The target is the ferredoxin-type protein NapF from Pseudomonadota.

Target sequence: MAGQASHSSRRAFLLGAGRTRPETQSPAPQRPPWSLAEKTFLETCSGCGDCVDACPEGILVADARAMPVVDFAHGQMEPGGGACTFCGRCADACSTGALLASEARATSAPWSFAATISDACLARQGIMCQSCKDACGDGAIRFAYQSGRVAVPVIDLTGCTGCGACQAPCPAGAVSFQRMEAPQGEMADAG

Starting minibinder sequence: GSSNREKIIIAMMMIMEAYEEMMELKRLIKSGLISRGEERRYRRRIRELYVIKQMLRAMIKALN

Folding the sequences together gives this model.
Amino acid sequence: MAGQASHSSRRAFLLGAGRTRPETQSPAPQRPPWSLAEKTFLETCSGCGDCVDACPEGILVADARAMPVVDFAHGQMEPGGGACTFCGRCADACSTGALLASEARATSAPWSFAATISDACLARQGIMCQSCKDACGDGAIRFAYQSGRVAVPVIDLTGCTGCGACQAPCPAGAVSFQRMEAPQGEMADAG
Amino acid sequence: GSSNREKIIIAMMMIMEAYEEMMELKRLIKSGLISRGEERRYRRRIRELYVIKQMLRAMIKALN
């Protein structure tokens, strides 16, 4: 699902209604924190690259359309931490409003992404590993026994900020990030 | 038996060592207490360690 309805009051109202589990259709990429919904983002972003240049962690790159996207692998080679610190410098550099202004950020979540761990995870294959938990500054990753002799990672989705810190230390490349839906029963819909 | 699983465990330990060294080098760069020459060497080393990590990850995938 691309971005939200129009910028009118009516469109903003409708964006909060009827949210369900993530759709499987054309998934929007992970834009910088505090980006507008994907459809509106594409209409508003000029492709100037100022947010990419402003990120001290090195996690933003330009995609084929010159639009900013998060790339935590790129951040691994940069001297920054390689994870989003939610510092807001990307949004401060944005001159079009595609990323929210500072006063609006105080009441808006940066994004709705959370870490997911695939079956490439060595712990799920019986080889002890806790590297993702050790790197997680949110304290959102715990290890629990389920059906095997080796504890496996379980992510607390309410605690995970989607910052990216757990990806670099994973020896199997099993960590990716997915957009999460609002809890069941909400009438709101976000893009 | 022990050969592939043992090799995977060793590669995993080497990846963790490389990751830890990368993080320490990044911390030193951020400290502002190093010379420009030291910073250039550390940045080069970070990129070398990244390549080593990717090679080791490919090895784990091939052995697993």

All structures and effects described here are computed, not measured by experiment.

The first mutant carries Y50V in the binder's second helix, where Tyr50 lies against target Gln76 and Met77. With this substitution, predicted affinity falls, and the starting design remains the reference. Val50 still reaches both residues, but binder Ile46 loses target Met77, and binder Met16 loses target Pro169. A small, branched side chain probably covers this patch less well than a ring.

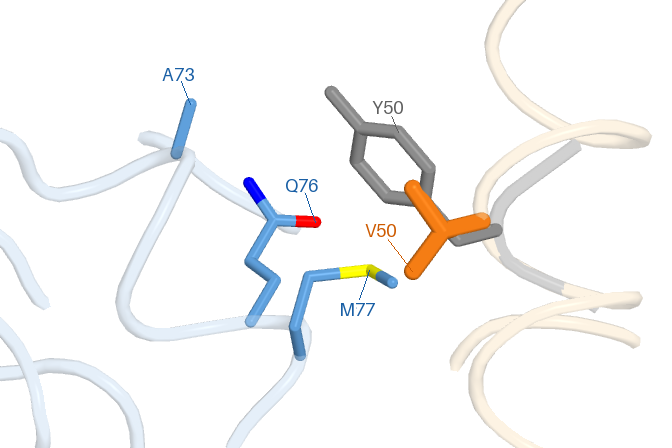
Y50V, with the old side chain in gray, the new one in orange, and target Ala73, Gln76 and Met77 in blue. Only one of the repeated predictions is pictured each time, with dashes for its possible hydrogen bonds; only those that persist from model to model count as bonds in the text.

N64Q lengthens the binder's C-terminal residue, Asn64, which hydrogen bonds to target Gln125. For this mutant, the modelled association is favored over the reference. Gln64 keeps that bond, rests against Gln125 and adds a hydrogen bond to the backbone of target Ala120, although binder Met16 loses target Pro169. The extra methylene probably gives the amide the reach it needs. This mutant becomes the reference.

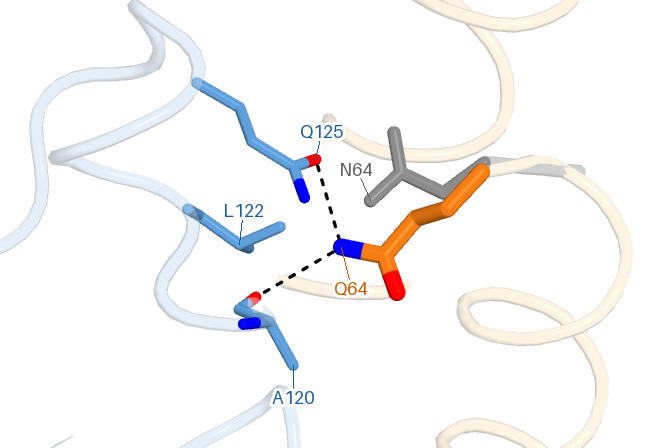
N64Q near target Ala120, Leu122 and Gln125, with the old binder laid onto the new pose.

In the binder's first helix, I8L replaces Ile8, which sits against target Leu122 and Ile127. The variant is predicted to bind on par with the reference, so Ile8 stays. Leu8 retains only Ile127, while binder Ile60 picks up target Ala172. The position seems to tolerate a change of shape when the side chain remains hydrophobic.

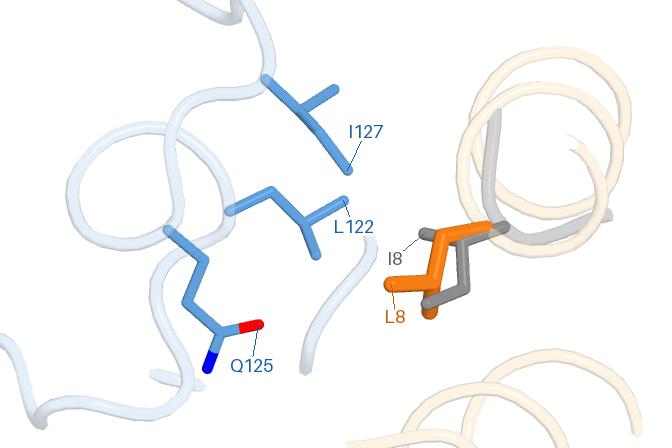
I8L beside target Leu122, Gln125 and Ile127.

M12R puts a positive charge one turn further along, where binder Met12 nestles among target Leu122, Ile127, Cys129 and Pro171. The substitution is expected to weaken the complex greatly and is not kept. Arg12 loses Ile127 but holds the others, and binder Lys26 gains contact with target Glu78. The likely cost is partly burying a guanidinium group among nonpolar side chains that cannot replace its hydrogen bonds to water.

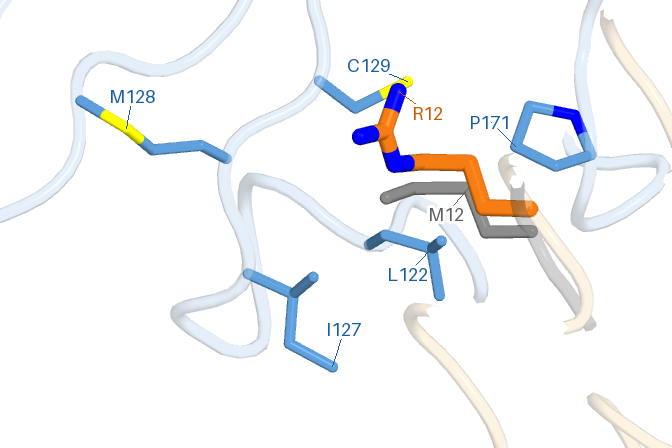
M12R among target Leu122, Ile127, Met128, Cys129 and Pro171.

I8E swaps binder Ile8, the neighbor of target Leu122 and Ile127, for an acid. Computed affinity falls sharply, and the reference stands. Glu8 touches only Ile127, binder Ile60 loses target Pro171, and binder Gln64 loses its hydrogen bond to target Gln125. Gains elsewhere, including a salt bridge from binder Arg43 to target Glu78, do not compensate. Leucine also gives up target Leu122, but without penalty, which suggests that the trouble is the carboxylate on a hydrophobic surface.

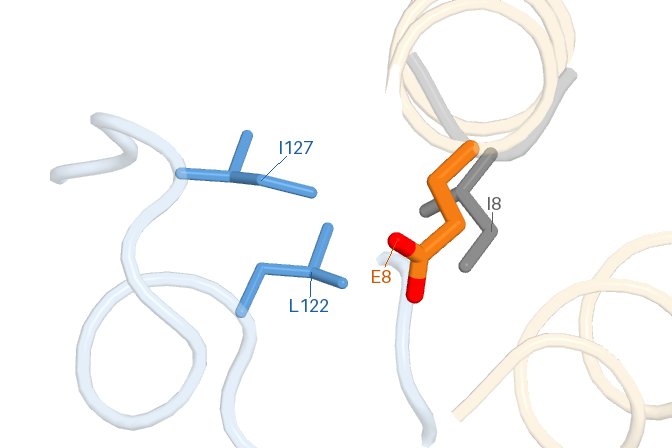
I8E next to target Leu122 and Ile127.

Y50I places an aliphatic side chain where the ring of binder Tyr50 meets target Gln76 and Met77. For this mutant, association is predicted to be disfavored relative to the reference, so Tyr50 is retained. Ile50 contacts the same residues, and binder Lys26 now also leans on target Gln76. As with valine, reaching the same partners is apparently not enough. A β-branched residue may lack the broad, flat face that suits this spot.

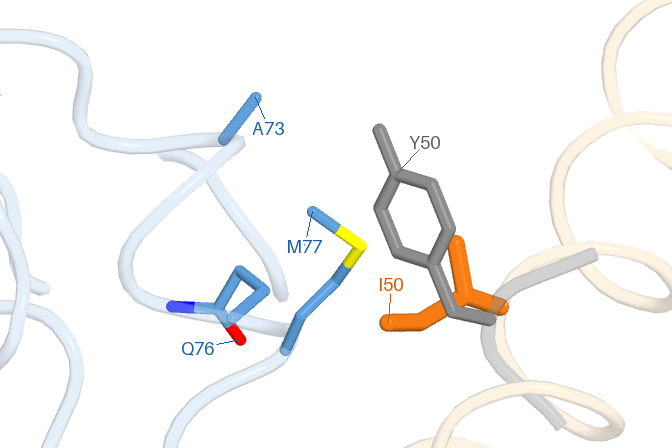
Y50I alongside target Ala73, Gln76 and Met77.

M16A trims Met16 in the binder's first helix, which in the reference only grazes target Ser131. The variant is expected to bind about as well as the reference, and it is not carried forward. Ala16 makes no lasting contact with the target. Since most of the side chain can go without evident cost, methionine probably contributes little here.

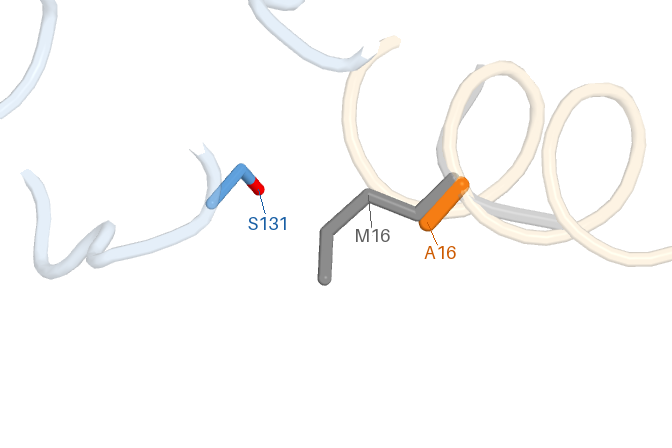
M16A shown with target Ser131.

Q64Y puts an aromatic ring in place of binder Gln64, which lies against target Gln125 and hydrogen bonds to it and to the backbone of target Ala120. The substitution is expected to weaken the complex, and Gln64 stays. Tyr64 makes neither bond and merely brushes Gln125. A flexible amide seems to meet these polar groups in a way the rigid phenol cannot.

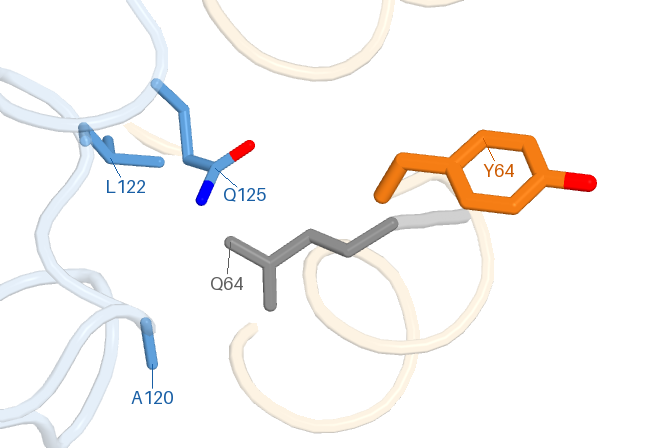
Q64Y near target Ala120, Leu122 and Gln125.

R47H alters Arg47 in the binder's second helix, a residue in only glancing contact with target Met77. With this change, predicted affinity holds steady, and the reference is unchanged. His47 is just as marginal against Met77. The position appears to lie at the rim, where this difference in length and charge matters little.

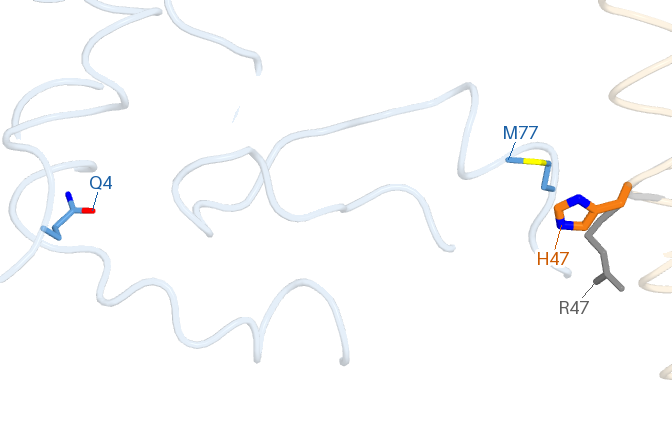
R47H with target Gln4 and Met77.

R57T shortens binder Arg57, which reaches from the second helix to hydrogen bond with the target backbone at Gln167, Ala168 and Cys170. For the binder carrying it, the computed association is favored over the reference. Thr57 gives up those bonds, forms one to the backbone of target Pro171 and sits against target Ala172, while binder Lys61 gains target Gly173. A compact residue may fit this loop more closely and cost less to hold in place than a long, charged one. The reference now carries N64Q and R57T.

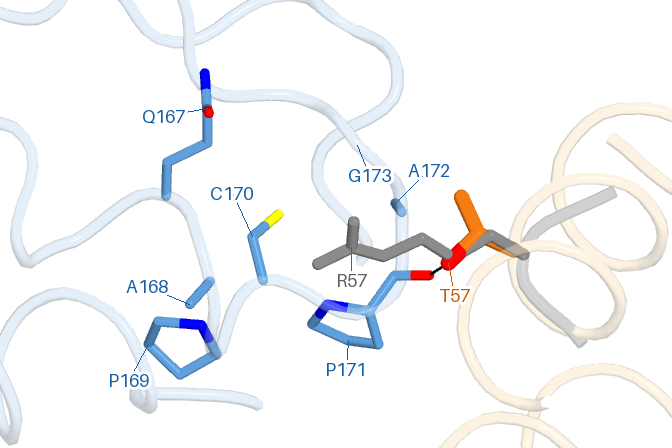
R57T along the target segment from Gln167 to Gly173.

I15H introduces an imidazole in the first helix, where binder Ile15 touches target Pro171. The variant is predicted to show stronger binding than the reference. His15 keeps Pro171 and extends to target Pro169. Binder Thr57 also settles against Pro171, though binder Lys61 loses target Gly173. Aromatic rings often pair well with proline rings, which may explain the gain. I15H joins N64Q and R57T in the reference.

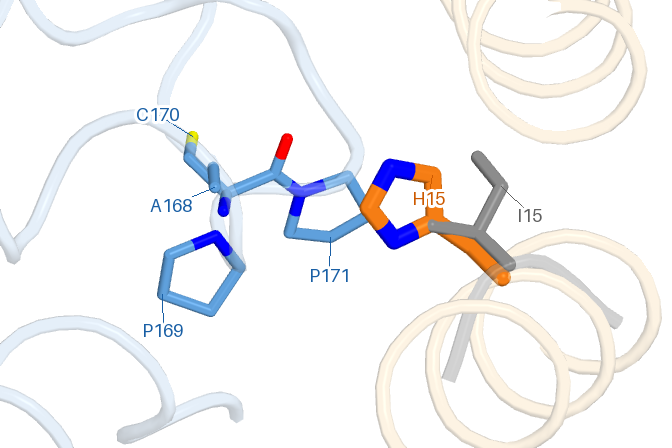
I15H facing target Ala168, Pro169, Cys170 and Pro171.

T57I removes the hydroxyl of binder Thr57, which lies against target Pro171 and Ala172 and hydrogen bonds to the Pro171 backbone. The substitution is expected to leave the complex about as stable as before, so Thr57 remains. Ile57 keeps both neighbors without the bond. Added nonpolar surface may offset that loss, suggesting that a close fit matters more here than the hydroxyl itself.

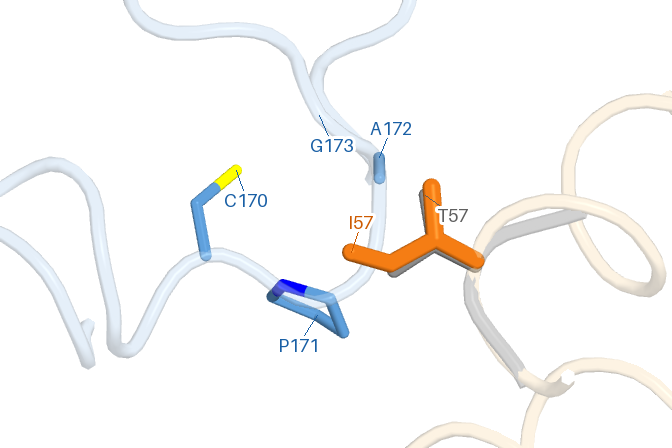
T57I beside target Cys170, Pro171, Ala172 and Gly173.

Y19F takes the hydroxyl from Tyr19, a residue of the binder's first helix that rests on target Ala168 and Pro169. Modelled affinity holds steady, and the reference keeps Tyr19. Phe19 covers the same residues, so the ring probably supplies whatever this position contributes.

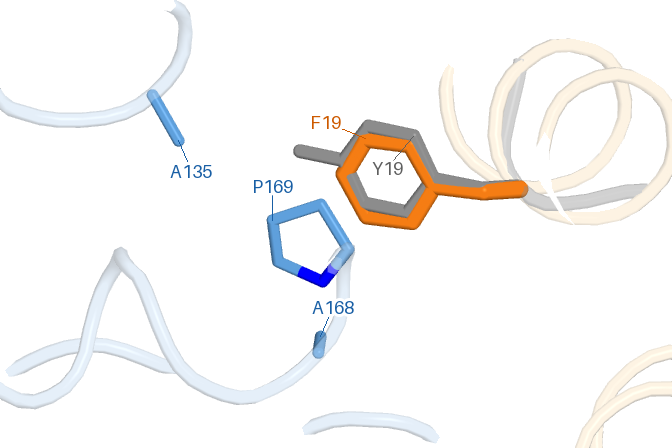
Y19F near target Ala135, Ala168 and Pro169.

I60F enlarges binder Ile60, which contacts target Pro171 and Ala172 near the end of the second helix. For this mutant, the predicted association is disfavored relative to the reference, and Ile60 stays. Phe60 keeps Pro171 and trades Ala172 for target Leu122, while binder Thr57 no longer nestles against Pro171. The larger ring may disturb the close fit between the helix and the target loop.

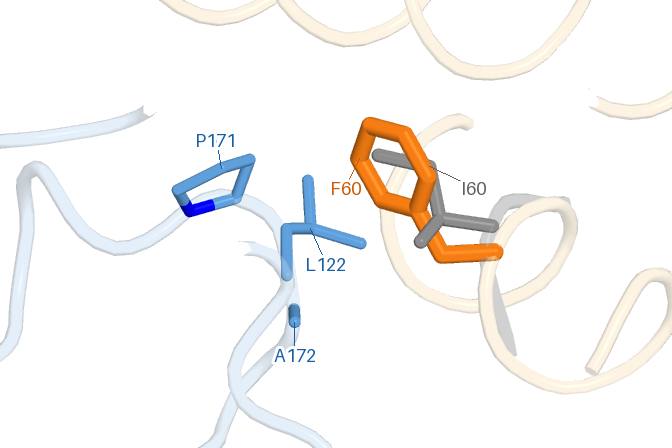
I60F among target Leu122, Pro171 and Ala172.

Y50F keeps the ring but drops the hydroxyl of binder Tyr50, which lies on target Gln76 and Met77. The variant is expected to bind on par with the reference and is not adopted. Phe50 holds both contacts and adds target Ala73. Set beside the poorer predictions for valine and isoleucine, this points to the aromatic ring as the useful feature.

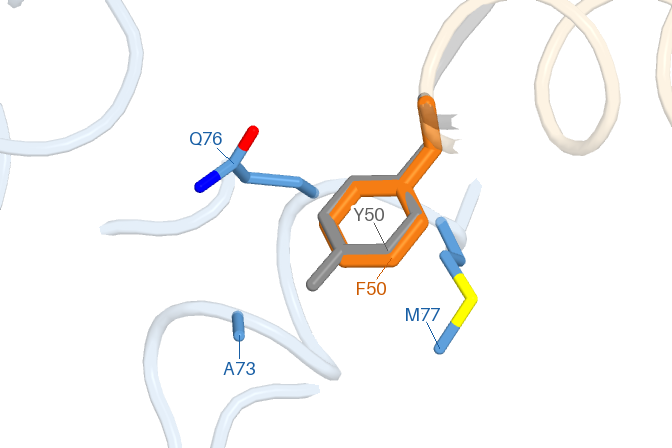
Y50F against target Ala73, Gln76 and Met77.

The best design overall combines I15H, R57T and N64Q. It is predicted to bind far better than the starting design, and its interface is modelled with confidence.

Final sequence: GSSNREKIIIAMMMHMEAYEEMMELKRLIKSGLISRGEERRYRRRIRELYVIKQMLTAMIKALQ

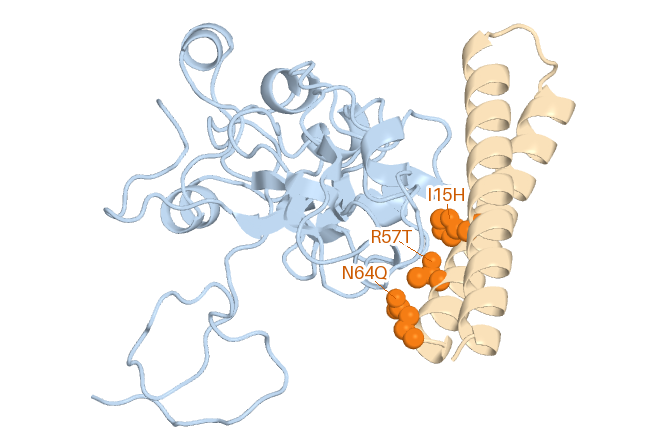
The whole final complex, with the target in pale blue, the binder in pale orange, and the side chains changed by I15H, R57T and N64Q as orange spheres.

The predictions favor a binder that covers three regions of NapF. The hydrophobic patch of target Leu122, Ile127 and Cys129 calls for nonpolar side chains, with methionine at binder position 12 and isoleucine or leucine at 8. The target loop from Ala168 to Ala172 suits histidine at binder position 15, tyrosine or phenylalanine at 19, a compact threonine or isoleucine at 57, and isoleucine at 60. Target Gln76 and Met77 prefer an aromatic ring at binder position 50, with or without a hydroxyl.

Hydrogen bonds surround these contacts. Glutamine, which reaches the backbone of target Ala120, is the best residue tried at binder position 64. Binder Arg5, Lys26 and Lys53 also bond to the target backbone, though no mutant tests their importance. Binder positions 16 and 47 appear peripheral.

Above all, the predictions argue against charge facing the hydrophobic patch, as with glutamate at binder position 8 or arginine at 12. They also disfavor valine or isoleucine at 50, the long arginine at 57, and a bulky ring at 60 or 64.